Researcher: A phenylalanine stands out among the acidic side chains at this site on the target, immunity protein 51 of an Actinomycetes polymorphic toxin system.

The target is: MTIHLHDFDGEHSLTLDAGGLAADAAVVAAGHEPNGYFWEGLVRFAWPDIAEQVDFDSEAGMFCAIGSSSDLARLRMAVEAVITSPEAVRDIIARAEASGFEFDD

The starting minibinder is: QPHPKRPNTFAKLKFKSDEEVEEMIREVEDVLRKLKAIINSPKASPTDKLIARIMFRDVMRLWGWLFIVQGRREEARRAQ

Structure prediction before any mutation:
């Protein structure tokens, strides 16, 4: 399981095991590293409304966000959509680069 | 351009046995419980609560990593 929702006594986090994902090849082909920092940046660009509601705490091997249960449920849906879809990732990267967005990967 | 990097938590964990990882999960959960008690205490100072919240975030990230380690090991066993 690559995405986990964690609940410790009402404190919530979402983690993604970065690496080995279906979309990774598209990320590499676009000239980026598919690490936790890349996915953090992709979420900041594609879903800024969600990104504003969570605290990112990622590492190279692990995307990590801290927030409310409802915000993290929305984030999980967004993250699952992109990590399973190379086409979605290619489209988002192309739009981000065209707008001058810089990934911290 | 260089970008900021955090320590590689997986490198610290990859040599732990399955039993050691399970023990670490229990220890980490105990630490999380103690930190949450400080955060929720009406007698704790604002400074103590701030420190406890910072520590809680770090310890909870380690907790997440322990589950990632277990998941990677389970995946490797299934591939055999």
């Amino acid at each position: 399981m690559t995405i986990h929702l964690h609940d410790f006594d009402g404190e919530h986090s979402l983690t993604l095991d970065a690496g080995g994902l279906a979309a990774d090849a598209a990320v590499v082909a676009a000239g980026h590293e598919p690490n936790g920092y890349f996915w953090e940046g992709l979420v900041r660009f594609a879903w800024p409304d969600i990104a504003e509601q969570v605290d990112f705490d990622s590492e190279a091997g692990m995307f990590c966000a801290i927030g409310s249960s409802s915000d993290l449920a929305r984030l999980r849906m967004a993250v699952e959509a992109v990590i399973t879809s190379p086409e979605a990732v290619r489209d988002i990267i192309a739009r981000a680069e065209a707008s001058g967005f810089e990934f911290d990967d | 351009q260089p970008h900021p990097k955090r320590p590689n938590t997986f490198a610290k964990l990859k040599f732990k046995s399955d039993e050691e990882v399970e023990e670490m999960i229990r220890e980490v959960e105990d630490v999380l419980r103690k930190l949450k008690a400080i955060i929720n205490s009406p007698k704790a100072s604002p400074t103590d609560k701030l420190i406890a919240r910072i520590m809680f975030r770090d310890v909870m990230r380690l907790w997440g990593w322990l589950f990632i380690v277990q998941g990677r090991r389970e995946e490797a066993r299934r591939a055999q």

Modeller: Structures and outcomes here are all computed, and none is confirmed by experiment. Each mutant is compared with the parent, the best binder so far, and only improvements are carried forward.

Researcher: Binder R61 forms salt bridges with target D57 and E59, and binder R72 with target D17. Is R61K/R72Y predicted to bind more strongly?

Modeller: No, it appears far weaker, and no reliable complex emerges. Lysine keeps the charge but lacks arginine's broad hydrogen-bonding head, while tyrosine is neutral. Either could be responsible.

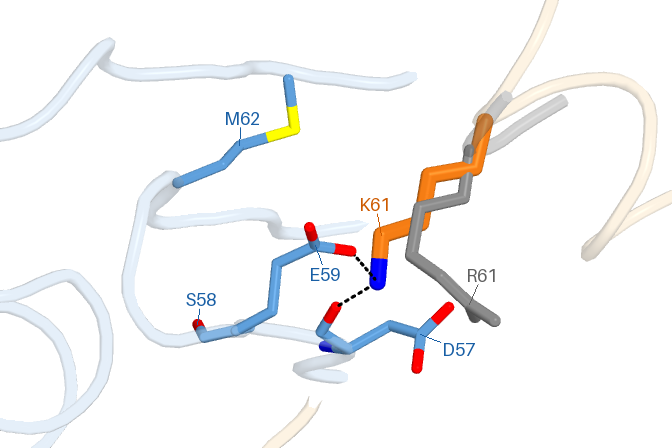
R61K near target D57, E59 and M62, with the old side chain gray, the new orange and target residues blue. The close-ups each come from a single predicted structure, whose polar contacts are dashed; a bond that most other predictions lack is treated as absent in the text.

Researcher: Binder E29 rests on target F8, and binder F67 grazes target H6. Does E29R/F67M favour binding or disfavour it?

Modeller: Neither, the prediction suggests. M67 lies against target H4 and H6, while R29 hardly reaches target F8, so gains and losses may cancel.

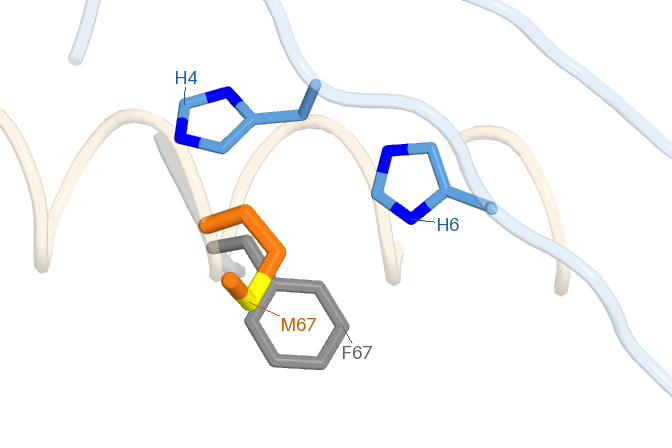
F67M near target H4 and H6.

Researcher: What does E29M/R72Y, replacing residues that touch target F8 and D17 respectively, do to the strength of the complex?

Modeller: It is predicted to weaken it greatly, leaving the binder's placement uncertain. Both R72Y mutants fare badly, which casts suspicion on the lost salt bridge without isolating it.

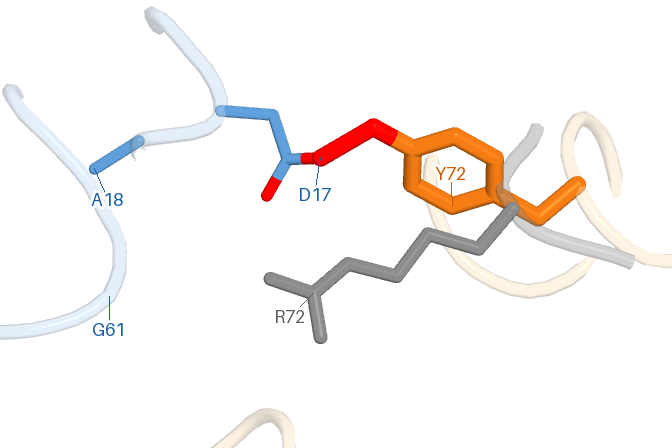
R72Y near target D17, A18 and G61.

Researcher: In the binder's second helix, F56 touches target F8 and E11, and M60 touches target H6, E11 and H12. Does F56L/M60F bind more tightly than the parent?

Modeller: Yes, in the prediction, and it becomes the parent. L56 keeps only target E11, while F60 covers target E11, H12 and S13. A flat ring may suit that strand, though the substitutions come together.

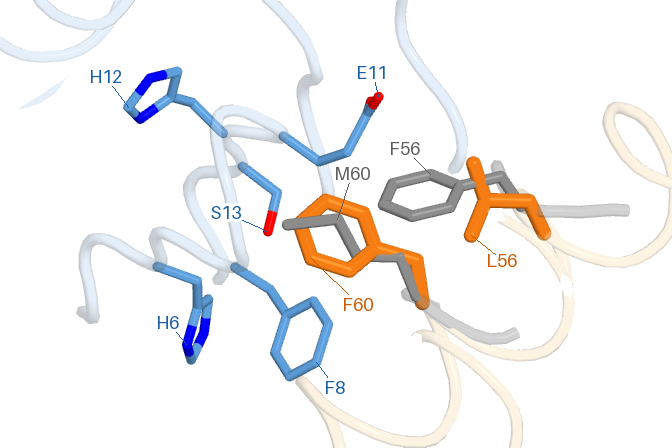
F56L/M60F near target F8, E11, H12 and S13.

Researcher: Binder loop residue T9 hydrogen-bonds to target E59, and binder W65 leans on target M62. Is binding up, down or flat with T9L/W65Y?

Modeller: Predicted binding is sharply down, with no dependable arrangement to inspect. Losing threonine's hydroxyl while shrinking the aromatic side chain may loosen this patch.

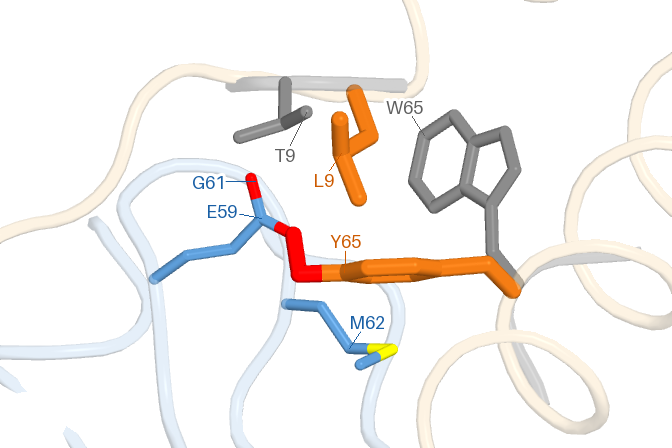
T9L/W65Y near target E59, G61 and M62.

Researcher: Binder Q1 has no lasting contact, and binder L56 touches target E11. Is Q1N/L56F predicted to bind more strongly?

Modeller: No, it appears comparable, although N1 meets target D105 and F56 regains target F8. Restoring phenylalanine has no evident cost, suggesting that M60F drives the earlier gain.

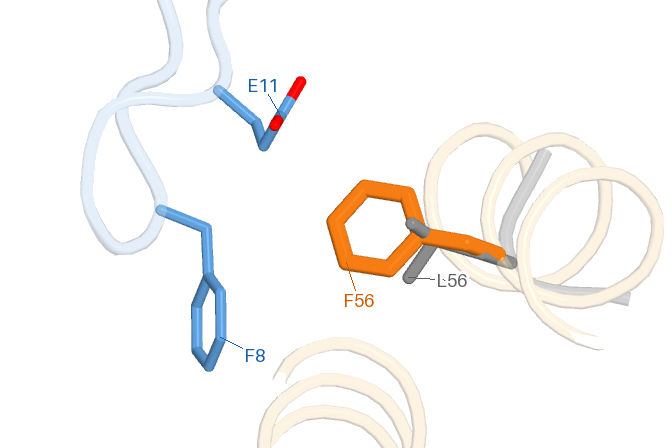
L56F near target F8 and E11.

Researcher: I51 and E75, in the binder's second helix, make no consistent contact. Does I51M/E75I favour binding?

Modeller: It is predicted to disfavour it. Neither new residue engages the target. Binder R6 loses its salt bridge to target E59, but local contacts don't explain the decline.

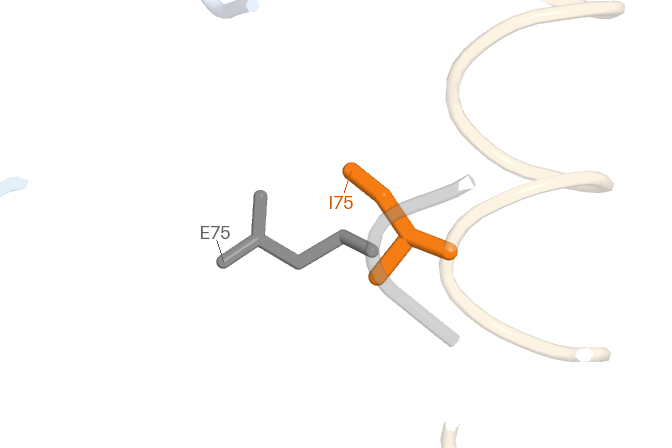
E75I, with no target residue close enough to draw.

Researcher: T9L/F60M replaces the hydrogen-bond partner of target E59 and the ring over target E11, H12 and S13. What happens to the complex's strength?

Modeller: It falls in the prediction. L9 has no stable partner and M60 touches only target E11, so lost hydrogen bonding and thinner packing could both contribute.

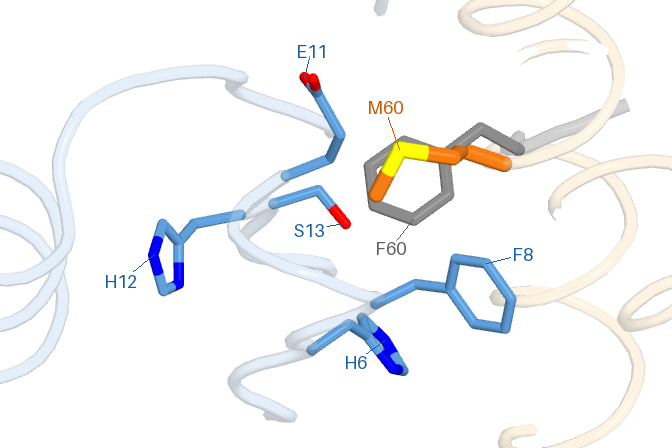
F60M near target E11, H12 and S13.

Researcher: F60M/W65Y replaces that same ring and the tryptophan on target M62. Does it bind more tightly than the parent?

Modeller: No, modelled binding is weaker. Y65 hydrogen-bonds to target E59 and the G61 backbone, but M60 misses target S13. The added bonds apparently cannot make up for reduced aromatic surface.

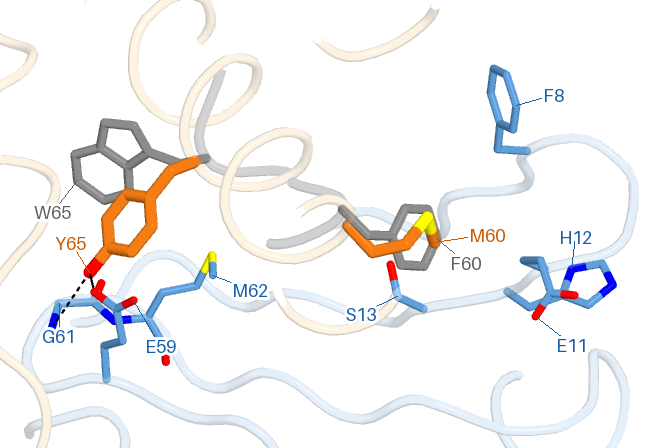
F60M/W65Y near target E11, S13, E59 and G61.

Researcher: Binder R6 pairs with target D57 and E59 and bonds to the nearby backbone, while binder W65 touches target M62. Up, down or flat for R6Q/W65M?

Modeller: Far down, as computed, and the binder finds no convincing position. Glutamine cannot form salt bridges with this acidic loop, though losing tryptophan may matter too.

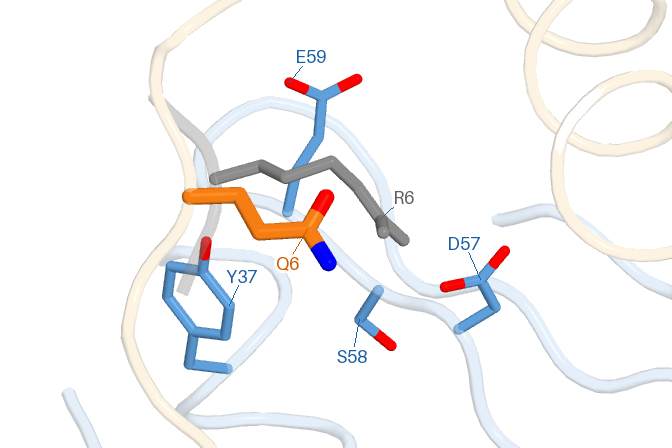
R6Q near target Y37, D57, S58 and E59.

Researcher: Binder R61 contacts target D57, E59 and M62, and binder G71 skims target M1. Is R61H/G71W predicted to bind more strongly?

Modeller: No, it appears weaker. W71 settles against target M1 and H4, but H61 offers the two acids hydrogen bonds in place of salt bridges. Shorter, mostly neutral histidine probably suits them less.

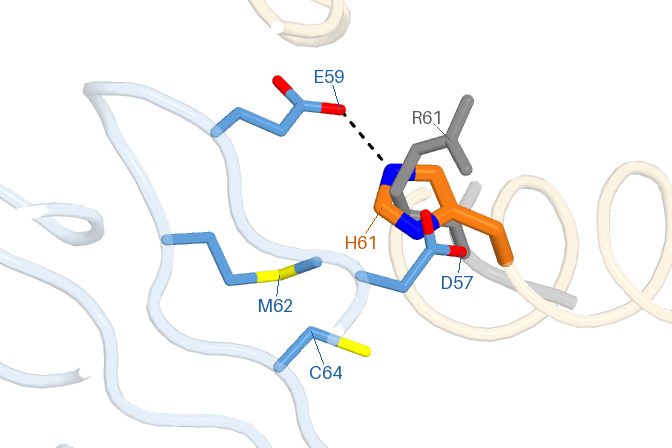
R61H near target D57, E59 and M62.

Researcher: E20, in the binder's first helix, has no regular partner, and binder L56 touches target E11. Does E20D/L56F favour binding or disfavour it?

Modeller: It favours predicted binding, and both substitutions are kept. Binder F56 and F60 now meet target F8, while D20 stays out of contact. Aromatic clustering may help, but L56F brings no gain alongside Q1N, so the explanation is incomplete.

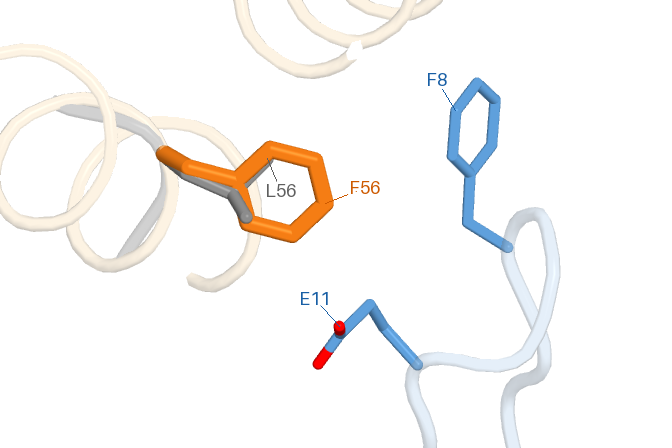
L56F near target F8 and E11.

Researcher: Binder K36 forms salt bridges with target D9 and E11, and binder R72 with target D17. What does K36R/R72K do to the complex?

Modeller: It weakens it greatly in the model. K72 retains its bridge, but R36 loses the one to target D9, and binder F56 leaves target F8. Charge is conserved, so side-chain shape probably matters.

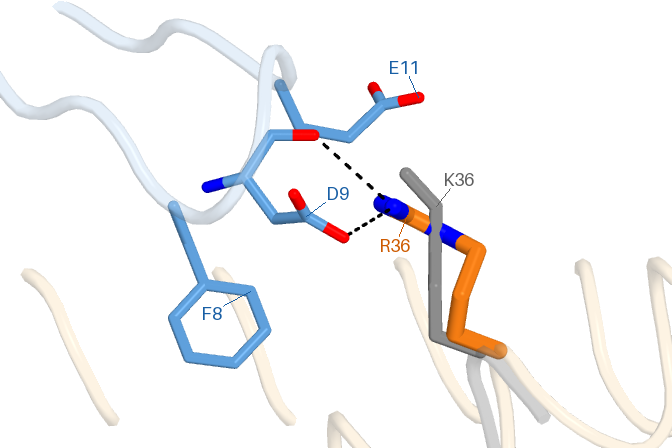
K36R near target F8, D9 and E11.

Researcher: K36H/F67S replaces that lysine at target D9 and E11, plus the ring on target H6. Is binding tighter than the parent's?

Modeller: No, it is expected to be much weaker. H36 hydrogen-bonds to target D9 but forms neither salt bridge, and S67 only brushes target H4 and H6. Lost charge and lost bulk are both plausible causes.

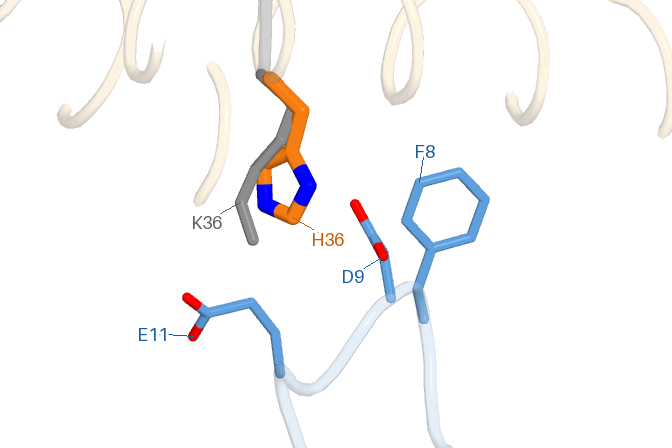
K36H near target F8, D9 and E11.

Researcher: In this parent, binder T9 scarcely reaches target E59, and binder G71 has no persistent contact. Up, down or flat for T9L/G71N?

Modeller: Up, by prediction, making this the parent. N71 hydrogen-bonds to the backbone of target M1 and rests on target H4, while L9 remains marginal. The asparagine may extend the interface, and threonine now has little contact to lose, but neither effect is isolated.

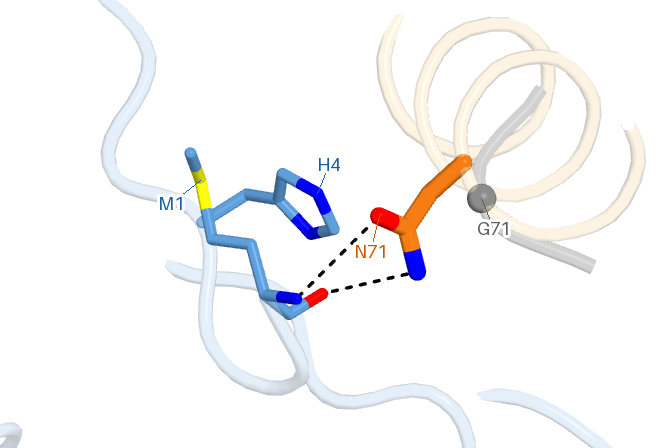
G71N near target M1 and H4.

Researcher: Binder R61 bridges target D57 and E59, and binder I68 sits against target D17 and M62. Is R61V/I68K predicted to bind more strongly?

Modeller: No, it appears far weaker, with no trustworthy geometry. Valine cannot pair with acids, which fits the other R61 mutants, and lysine may sit poorly against methionine.

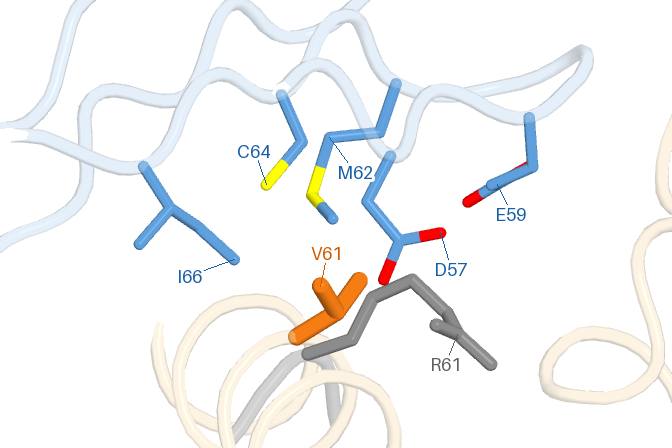
R61V near target D57, E59 and M62.

Researcher: Binder H3 lightly touches target Y37, E40 and D104, and binder R6 bonds to target Y37, D57, S58 and A60. Does H3N/R6V favour binding?

Modeller: It disfavours it in the model. N3 just reaches target D104, and V6 only grazes target Y37. Losing arginine's polar network is the likelier cause.

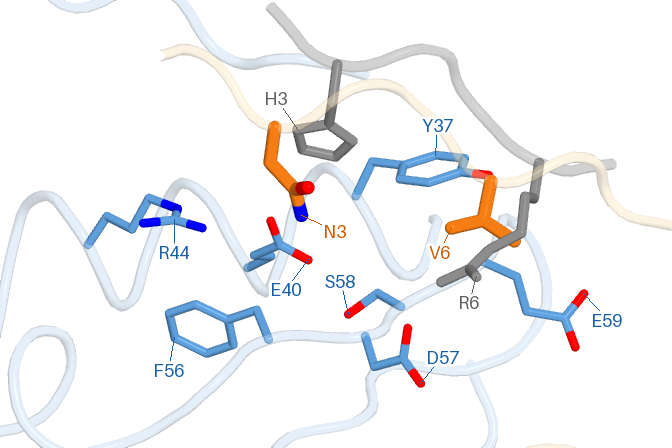
H3N/R6V near target Y37, E40, D57 and S58.

Researcher: In the binder's first helix, R33 lies on target F8, and K36 pairs with target D9 and E11. What does R33L/K36T do to the complex's strength?

Modeller: Predicted strength drops steeply. L33 still covers target F8, but T36 hardly reaches target D9, again pointing to the lysine's salt bridges.

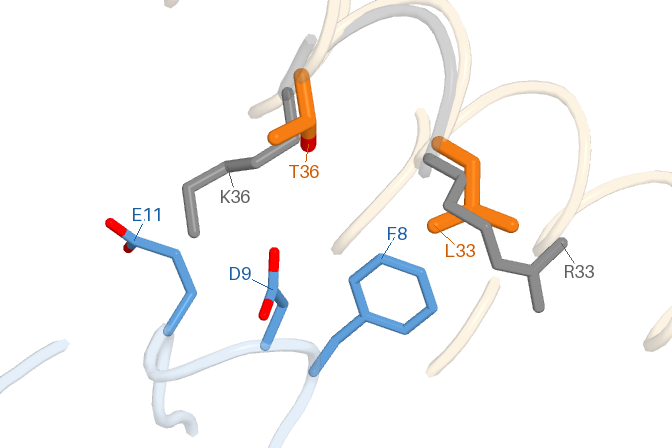
R33L/K36T near target F8, D9 and E11.

Researcher: Which design is best overall?

Modeller: The one carrying T9L/E20D/M60F/G71N, predicted to bind far better than the start: QPHPKRPNLFAKLKFKSDEDVEEMIREVEDVLRKLKAIINSPKASPTDKLIARIMFRDVFRLWGWLFIVQNRREEARRAQ

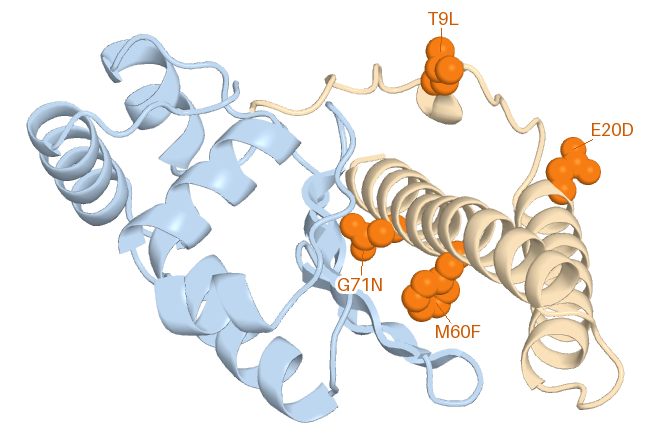
The final complex, with the target pale blue, the binder pale orange and side chains that differ from the start as orange spheres.

Researcher: What does this target want from a binder?

Modeller: The predictions favour positive side chains of particular shapes facing its acids: binder K36 at target D9 and E11, binder R6 and R61 at the target's D57 to E59 loop, and binder R72 at target D17.

They also favour aromatic packing, with binder F56, F60 and W63 around target F8 and binder W65 on target M62. At the edge, a hydrogen-bonding side chain like binder N71 may help.

Avoid shortening or neutralising those positive residues, and distrust even swaps between lysine and arginine. Every mutant altering one is predicted to bind more weakly, though paired substitutions leave each residue's share uncertain.